# Mutating a nanobody against the polyketide-8 synthase acyl carrier protein

The target is a bacterial polyketide-8 synthase acyl carrier protein: MKLNELIIETFVLSSDISVKDEQGPGDLPGWDSLGHLTLMNAIERVYSVSVDMEEMIAIETVLDIRALLTEKGISDF

The starting binder, a nanobody numbered sequentially along its chain: DVQLQASGGGSVQAGGSLRLSCVASQNLSSRYVLGWYRQVPGSQRERVALIWQETTAYAGSVEGRFTISRDNAKNSIYLQMNNLKPEDSAVYYCRASRYRIYWGQGTQVTVSS

Structure prediction before any mutation:
């Protein structure tokens, strides 16, 4: 599953929404503190990775998520 | 720990240009998400520009006017700011992120009309 599709699905966004790499918590409907935790859990499930608390706090943008997935050895997201 | 030192701020008339620099205490590898943020008093710090590997991303308000770049040999990132507007006036901060967030000290940019 592509990361942008996962974000759209997690926050129940219109499929017409264009998710941009500079966006983060507060920039998309539903991406509040609870939504951020929900998204991190979805990322762990979908990509079979572990995201600890320090990593979760350091994620402020979609680009941060791409970098995290790459660091964890994921090549297709 | 990564230490970041930002410089290059100053005063300029609207339409002018400035180039901000940020030097890191260690190698800024492609593993880091690097960026520039800005803050005006009383507001939250806002994202301006990001770079990771070959990917760049910009806030809509600066796209086409600002360019983020890096020089790995100098452990540095830059923000070239062209066609500056009074609303670009802010304290600018550089940021590096991998497992935690590291901030530079701010450098003031003031654009007069």
């Amino acid at each position: 599953m592509k990361l942008n599709e996962l974000i759209i699905e997690t926050f129940v966004l219109s499929s017409d929404i264009s998710v941009k790499d500079e966006q983060g918590p507060g920039d998309l409907p539903g991406w509040d503190s609870l939504g951020h935790l929900t998204l991190m859990n979805a990322i762990e499930r979908v990509y079979s990775v572990s995201v600890d608390m320090e990593e979760m706090i350091a994620i402020e943008t979609v680009l941060d998520i791409r970098a995290l997935l790459t660091e964890k050895g994921i090549s297709d997201f | 720990d990564v230490q970041l030192q930002a410089s290059g701020g100053g005063s300029v008339q609207a339409g002018g240009s400035l180039r901000l620099s940020c030097v890191a205490s260690q190698n800024l590898s492609s593993r880091y998400v690097l960026g520039w943020y800005r803050q005006v008093p009383g507001s939250q710090r806002e994202r301006v520009a990001l770079i990771w590997q070959e990917t760049t991303a910009y806030a809509g308000s600066v796209e086409g006017r600002f360019t983020i770049s890096r020089d790995n040999a100098k452990n540095s990132i830059y923000l070239q700011m062209n066609n500056l507007k009074p609303e670009d006036s802010a304290v600018y901060y550089c940021r590096a992120s991998r497992y935690r967030i590291y901030w530079g000290q701010g450098t003031q940019v003031t654009v007069s009309s």

All structures and binding effects here are computed predictions that experiments would have to confirm.

## Trial 1: p.Val33Asn

The binder's Val33, in CDR1, rests against target Leu63. Is p.Val33Asn deleterious to binding?

Prediction: Yes, severely. No reliable binding pose emerges, perhaps because a polar amide makes a poor partner for leucine. The starting design remains the parent, the best design so far, on which the next mutation is made.

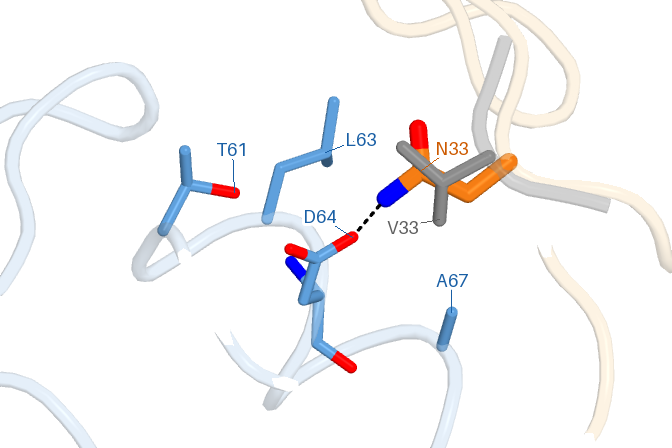
Close-up of p.Val33Asn, with the old side chain gray, the new one orange, and target Thr61, Leu63, Asp64 and Ala67 blue. These views use one predicted model apiece and draw its polar contacts as dashes; only those that persist from model to model count as bonds in the text.

## Trial 2: p.Ala57Asn

In CDR2, Ala57 lies against the target's loop residues Asp21 and Glu22. Would you keep the p.Ala57Asn variant or drop it?

Prediction: Drop it; binding suffers. The variant cannot be placed on the target with confidence. Asparagine may be too large or too polar for the spot alanine's methyl group occupies.

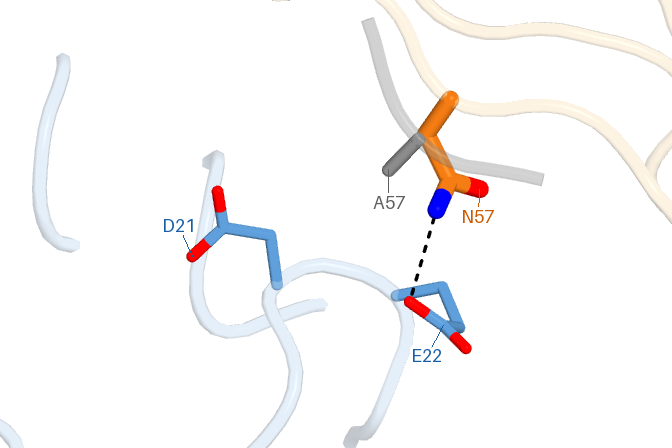
p.Ala57Asn beside target Asp21 and Glu22.

## Trial 3: p.Ile101Thr

Ile101, in CDR3, touches target Ala58 and Glu60. Could you tell me whether p.Ile101Thr is likely to hurt the interaction?

Prediction: No, the interaction probably stays the same. Threonine hydrogen-bonds to the backbone of target Ala58, while binder Val33 and Arg95 gain packing against target Asp64 and Glu60, respectively. These gains may offset the lost isoleucine contacts. The parent is unchanged.

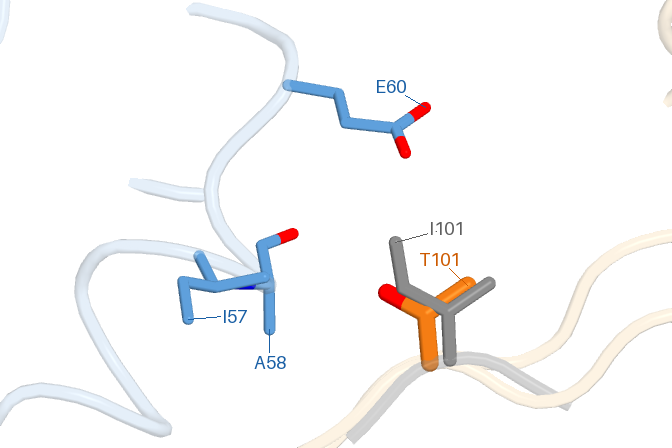
p.Ile101Thr with target Ile57, Ala58 and Glu60.

## Trial 4: p.Ala57Ser

Serine adds a hydroxyl to the binder's Ala57, which sits against target Asp21 and Glu22. Is p.Ala57Ser deleterious to binding?

Prediction: Yes, deleterious, so alanine stays. Serine hydrogen-bonds to target Glu22, but the hydrogen bond between binder Tyr37 and target Glu60 disappears. The new polar contact apparently does not make up for alanine's close fit.

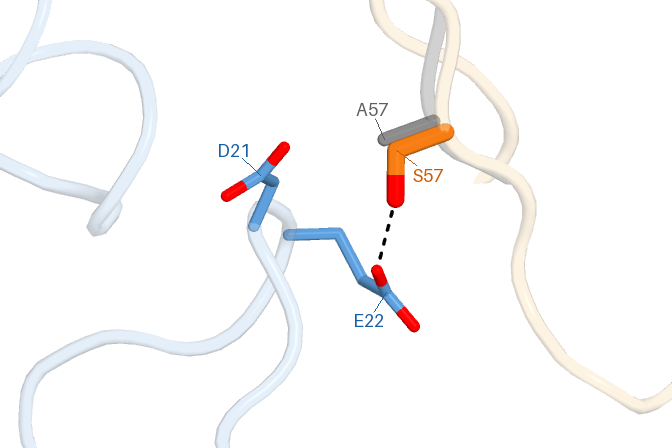
p.Ala57Ser next to target Asp21 and Glu22.

## Trial 5: p.Tyr99Leu

Tyr99, in CDR3, leans on target Glu71 and hydrogen-bonds to it. Would you keep the p.Tyr99Leu variant or drop it?

Prediction: Either way; binding hardly shifts, and the parent retains tyrosine. Leucine settles against target Glu55 instead. The bond to Glu71 seems dispensable when other packing takes its place.

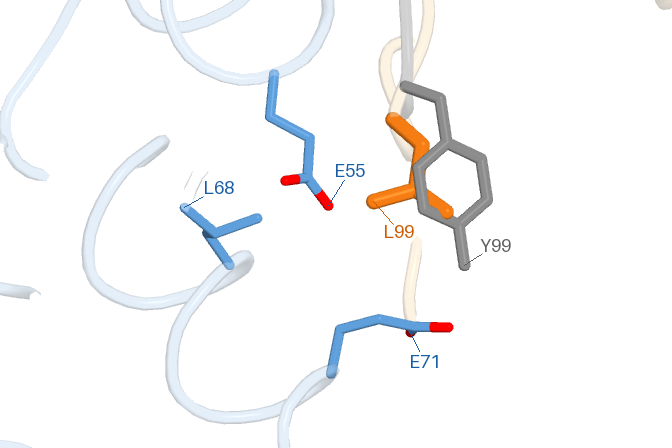
p.Tyr99Leu among target Glu55, Leu68 and Glu71.

## Trial 6: p.Val33Leu

Leucine is a slightly longer hydrophobic substitute for binder Val33, the neighbor of target Leu63. Is p.Val33Leu likely to hurt the interaction?

Prediction: Yes, it likely hurts a great deal, and valine stays. No dependable pose is found. Since both asparagine and leucine fare badly, hydrophobicity alone seems insufficient; valine's compact, branched shape probably matters.

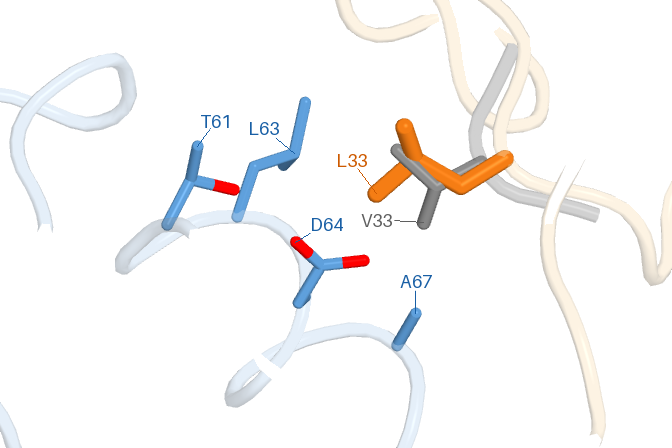
p.Val33Leu facing target Thr61, Leu63, Asp64 and Ala67.

## Trial 7: p.Arg95Val

Arg95, in CDR3, forms salt bridges with target Glu60 and Asp64 and hydrogen-bonds to the backbone of target Ala58. Is p.Arg95Val deleterious to binding?

Prediction: Yes, strongly, so arginine stays. The modelled complex becomes uncertain. Valine has neither charge nor a side-chain hydrogen-bond donor, which presumably leaves the target's acidic groups without a partner.

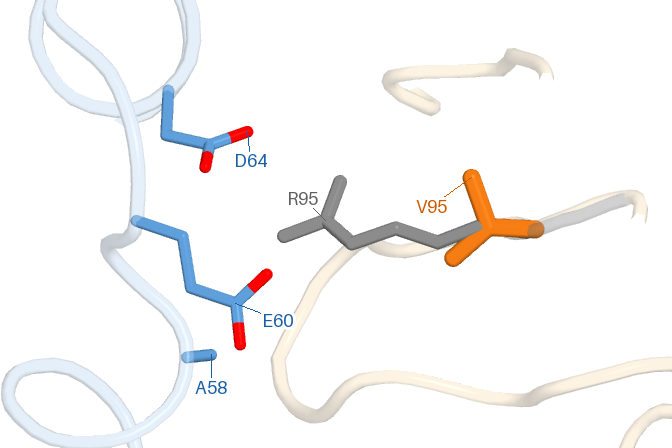
p.Arg95Val overlaid on the parent's pose, with target Ala58, Glu60 and Asp64.

## Trial 8: p.Arg31Tyr

Arg31, in CDR1, only grazes target Glu71. Would you keep the p.Arg31Tyr variant or drop it?

Prediction: Keep it; binding improves, and this variant becomes the parent. Tyrosine lies against target Thr70 and Glu71. Its broad ring probably covers this stretch of helix better than the flexible arginine, whose opposite charge was making little contact.

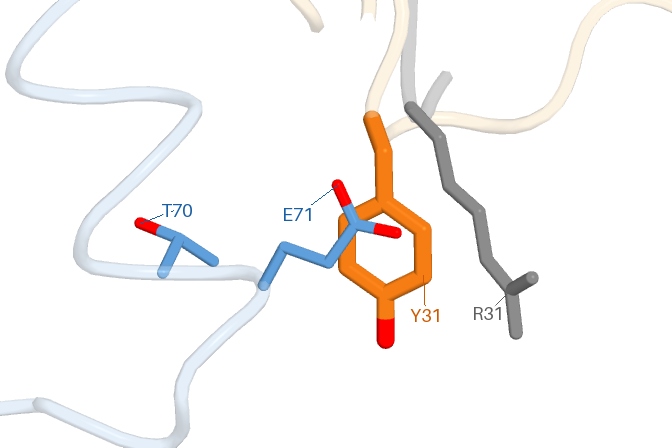
p.Arg31Tyr alongside target Thr70 and Glu71.

## Trial 9: p.Arg95Leu

In the new parent, Arg95 still forms salt bridges with target Glu60 and Asp64. Could you say whether p.Arg95Leu is likely to hurt the interaction?

Prediction: Yes, it likely does serious harm and is discarded. Again there is no trustworthy pose. Leucine reaches farther than valine, but extra length apparently cannot stand in for charge.

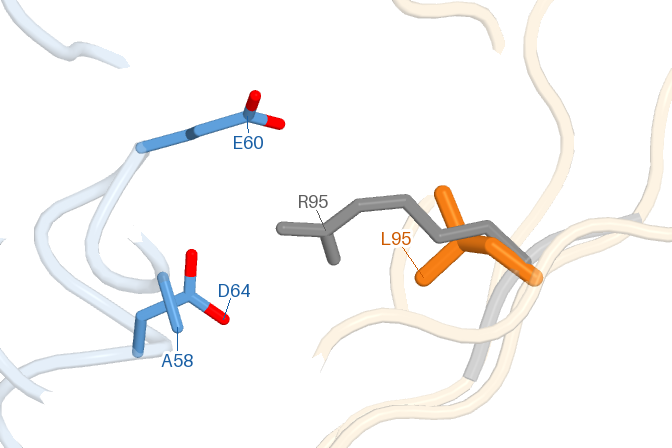
p.Arg95Leu overlaid on the parent's pose, near target Ala58, Glu60 and Asp64.

## Trial 10: p.Tyr99Val

The parent's Tyr99 contacts target Glu55 and Glu71, hydrogen-bonding to the latter. Is p.Tyr99Val deleterious to binding?

Prediction: Yes, deleterious; tyrosine stays. Valine touches target Glu54 instead, and binder Ile101 loses its contacts with target Ala58 and Glu60. Leucine was tolerated here, so valine's shorter, beta-branched shape may be what unsettles the loop.

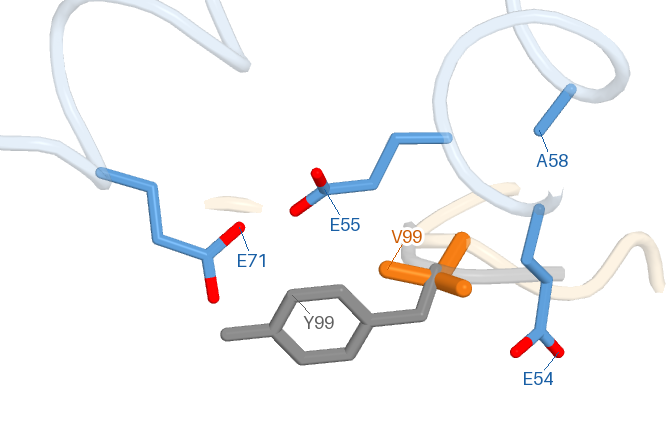
p.Tyr99Val with target Glu54, Glu55, Ala58 and Glu71.

## Trial 11: p.Trp52Phe

Trp52, in CDR2, spreads over Leu63, Arg66, Ala67 and Thr70 on a target helix. Would you keep the p.Trp52Phe variant or drop it?

Prediction: Keep it; binding improves, so Phe52 joins Tyr31 in the parent. Phenylalanine no longer touches target Arg66 but holds on to Leu63, Ala67 and Thr70. A smaller, wholly nonpolar ring may sit more comfortably on this largely hydrophobic patch.

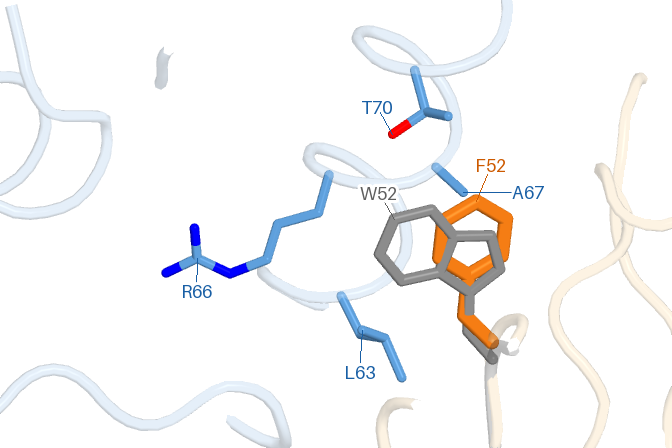
p.Trp52Phe over target Leu63, Arg66, Ala67 and Thr70.

## Trial 12: p.Phe52Val

The binder's Phe52 now covers target Leu63, Ala67 and Thr70. Is p.Phe52Val likely to hurt the interaction?

Prediction: Yes, it likely hurts badly, and phenylalanine stays. The variant finds no convincing pose. Valine is nonpolar too, but probably too small to span the patch as a ring does.

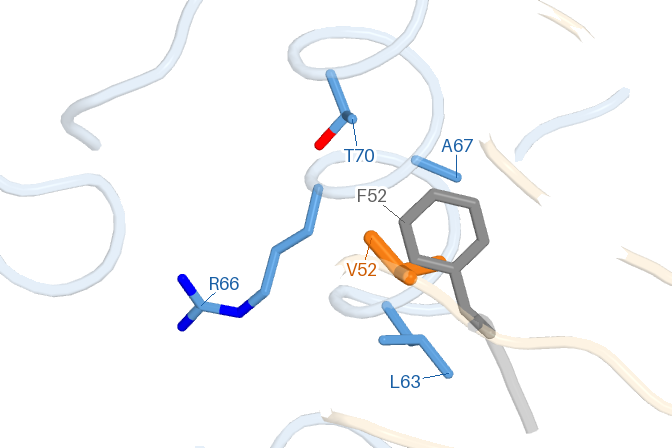
p.Phe52Val opposite target Leu63, Arg66, Ala67 and Thr70.

## Trial 13: p.Tyr99His

In this parent, Tyr99 rests on target Glu71 and hydrogen-bonds to it. Is p.Tyr99His deleterious to binding?

Prediction: No; it is advantageous, and His99 is carried forward. Histidine keeps the hydrogen bond to target Glu71 while packing against Glu55. Elsewhere, hydrogen bonds appear from binder Tyr37 to target Glu60, from binder Arg47 to that residue's backbone, and from binder Arg95 to the backbone of target Ala58. The compact polar ring may suit its acidic surroundings and let the wider interface settle.

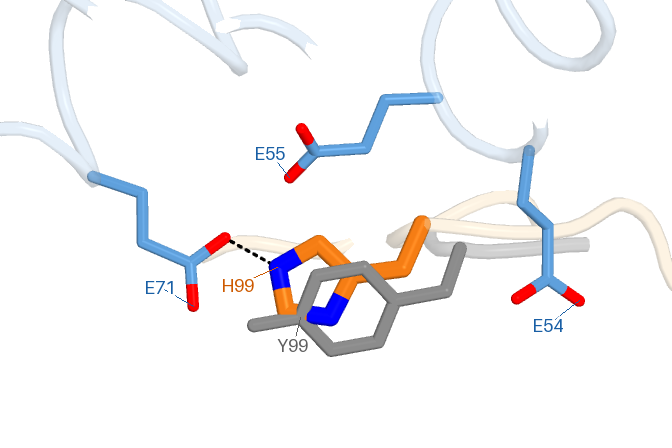
p.Tyr99His among target Glu54, Glu55 and Glu71.

## Trial 14: p.Ala57Gly

Glycine removes the methyl group that binder Ala57 sets against target Asp21 and Glu22. Would you keep the p.Ala57Gly variant or drop it?

Prediction: Drop it; binding suffers. Glycine merely brushes target Glu22, and binder Arg47 loses its hydrogen bond to the backbone of target Glu60. With larger and smaller residues both faring worse, the methyl group appears to fill a useful space.

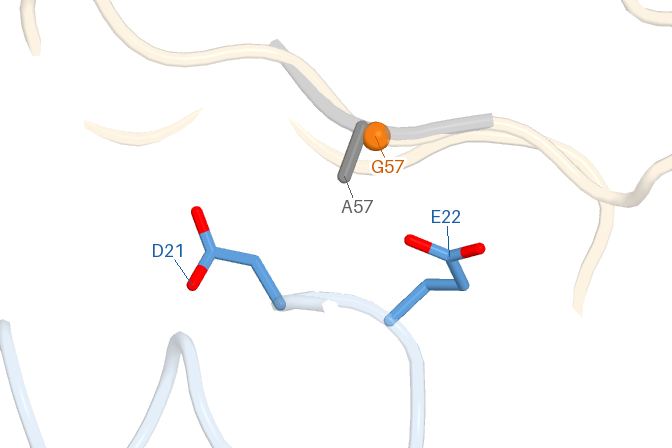
p.Ala57Gly beside target Asp21 and Glu22.

## Trial 15: p.Ile101Asp

The binder's Ile101 still lies against target Ala58 and Glu60. Could you tell me whether p.Ile101Asp is likely to hurt the interaction?

Prediction: Yes, it likely hurts greatly, so isoleucine stays. Aspartate puts a negative charge close to target Glu60. Binder Val33 and Arg95 gain packing on the target, and His99 gains a hydrogen bond to target Glu55, but repulsion probably outweighs them. Uncharged threonine was tolerated, which points to charge rather than polarity.

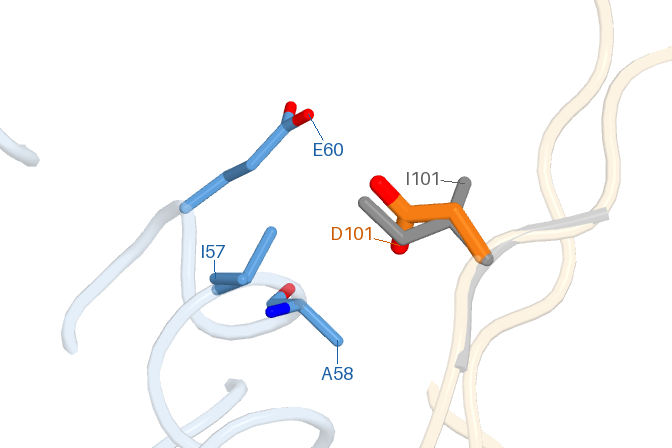
p.Ile101Asp near target Ile57, Ala58 and Glu60.

## Trial 16: p.Arg95Ile

The parent's Arg95 bridges target Glu60 and Asp64 and bonds to the backbone of target Ala58. Is p.Arg95Ile deleterious to binding?

Prediction: Yes, severely; arginine remains. As with valine and leucine, no credible pose results. This acidic site seems to need arginine's charged, hydrogen-bonding tip, which none of these hydrocarbon side chains supplies.

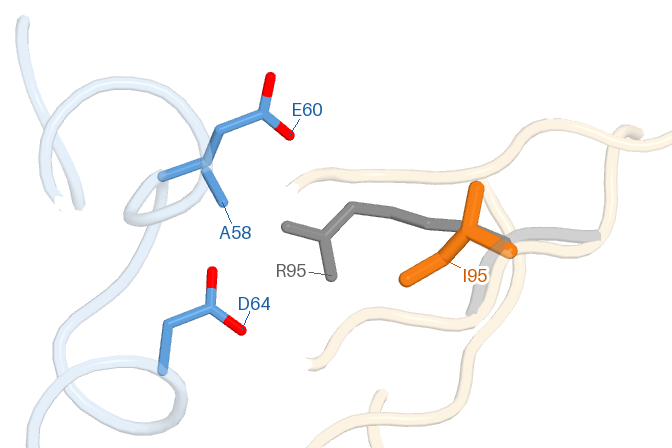
p.Arg95Ile overlaid on the parent's pose, facing target Ala58, Glu60 and Asp64.

## Trial 17: p.Phe52Tyr

Tyrosine adds a hydroxyl to binder Phe52, whose ring touches target Leu63, Ala67 and Thr70. Would you keep the p.Phe52Tyr variant or drop it?

Prediction: Drop it; binding suffers heavily. Tyrosine retains target Leu63 and Ala67 but loses Thr70. Binder Arg98 also stops packing against target Glu71, although binder His99 gains a hydrogen bond to target Glu55. The hydroxyl may push the ring out of place, but these modest contact changes do not fully explain so large a loss.

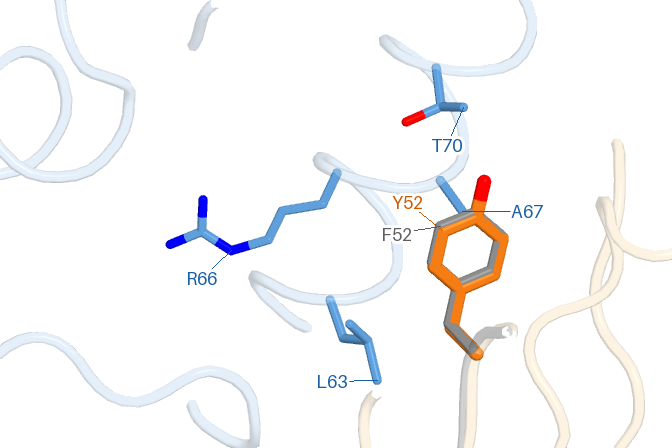
p.Phe52Tyr against target Leu63, Arg66, Ala67 and Thr70.

## Trial 18: p.Ala57Ser

The parent now carries Tyr31, Phe52 and His99, with Ala57 still against target Asp21 and Glu22. In this setting, is p.Ala57Ser likely to hurt the interaction?

Prediction: Yes, it likely hurts here too, and alanine stays. Serine again bonds to target Glu22, but the hydrogen bonds that binder Tyr37, Arg47 and Arg95 gained alongside His99 are lost. Accommodating the hydroxyl may shift the binder enough to weaken contacts elsewhere.

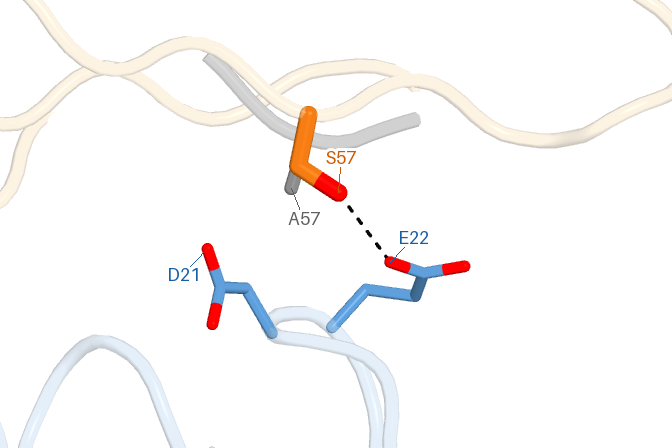
p.Ala57Ser with target Asp21 and Glu22.

## Trial 19: p.Arg98Pro

Arg98, in CDR3, rests against target Glu71 and forms a salt bridge with it. Is p.Arg98Pro deleterious to binding?

Prediction: Yes, strongly, so arginine stays. Proline contacts target Ala58 and Asp64 instead. New contacts appear, including a hydrogen bond from binder Ser97 to target Asp64, but binder Tyr37 and Arg47 lose their bonds to target Glu60, and His99 leaves target Glu55. Both the missing charge and proline's rigid backbone could be responsible.

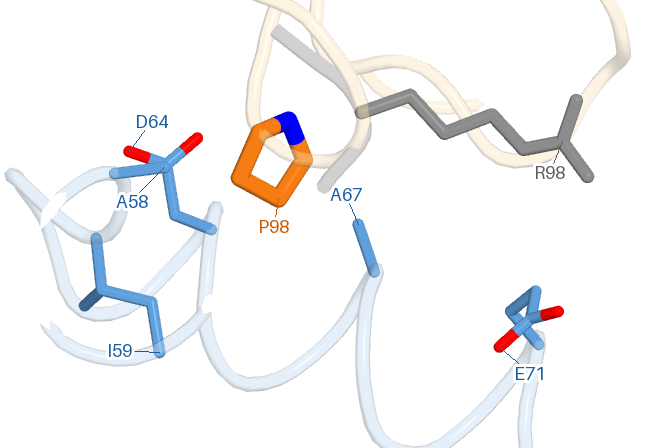
p.Arg98Pro among target Ala58, Ile59, Asp64, Ala67 and Glu71.

## The final design and what the target favors

The best design is p.Arg31Tyr + p.Trp52Phe + p.Tyr99His. It is predicted to bind far better than the starting nanobody, with a confidently modelled interface.

Its sequence: DVQLQASGGGSVQAGGSLRLSCVASQNLSSYYVLGWYRQVPGSQRERVALIFQETTAYAGSVEGRFTISRDNAKNSIYLQMNNLKPEDSAVYYCRASRHRIYWGQGTQVTVSS

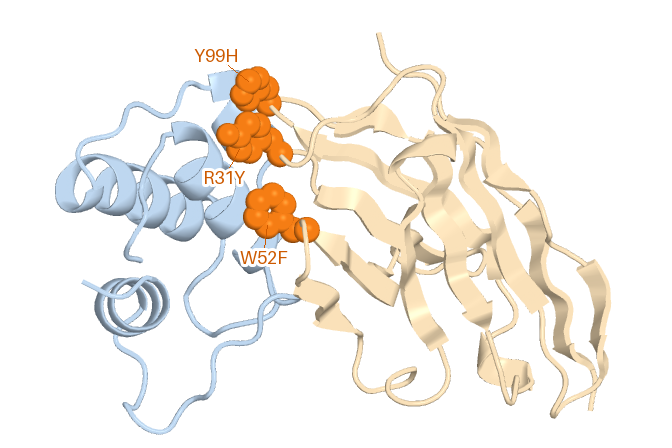
The final complex, with the target pale blue, the binder pale orange, and side chains that differ from the start shown as orange spheres.

The predictions favor a binder that meets the target's acidic residues with positive charges and hydrogen-bond donors. Arg95 pairs with target Glu60 and Asp64, Arg98 with target Glu71, and compact His99 fits between target Glu55 and Glu71. The binder's Arg47, Arg100 and Tyr37 engage target Asp27, Glu54 and Glu60, respectively, though their importance is untested.

Along the target helix bearing Leu63, Ala67 and Thr70, the predictions favor closely fitted packing: valine at binder position 33, phenylalanine at 52 and tyrosine at 31, with the untested Leu50 and Thr55 also touching target Leu63. Alanine at binder position 57 suits the target's Asp21–Glu22 loop, while position 101 accepts uncharged isoleucine or threonine.

On the binder, the predictions argue against hydrophobic replacements for Arg95, proline at 98, valine at 99, negative charge at 101, and even small departures in shape from Val33, Phe52 or Ala57. A new hydrogen bond is no guarantee of better predicted binding if it disturbs the fit elsewhere.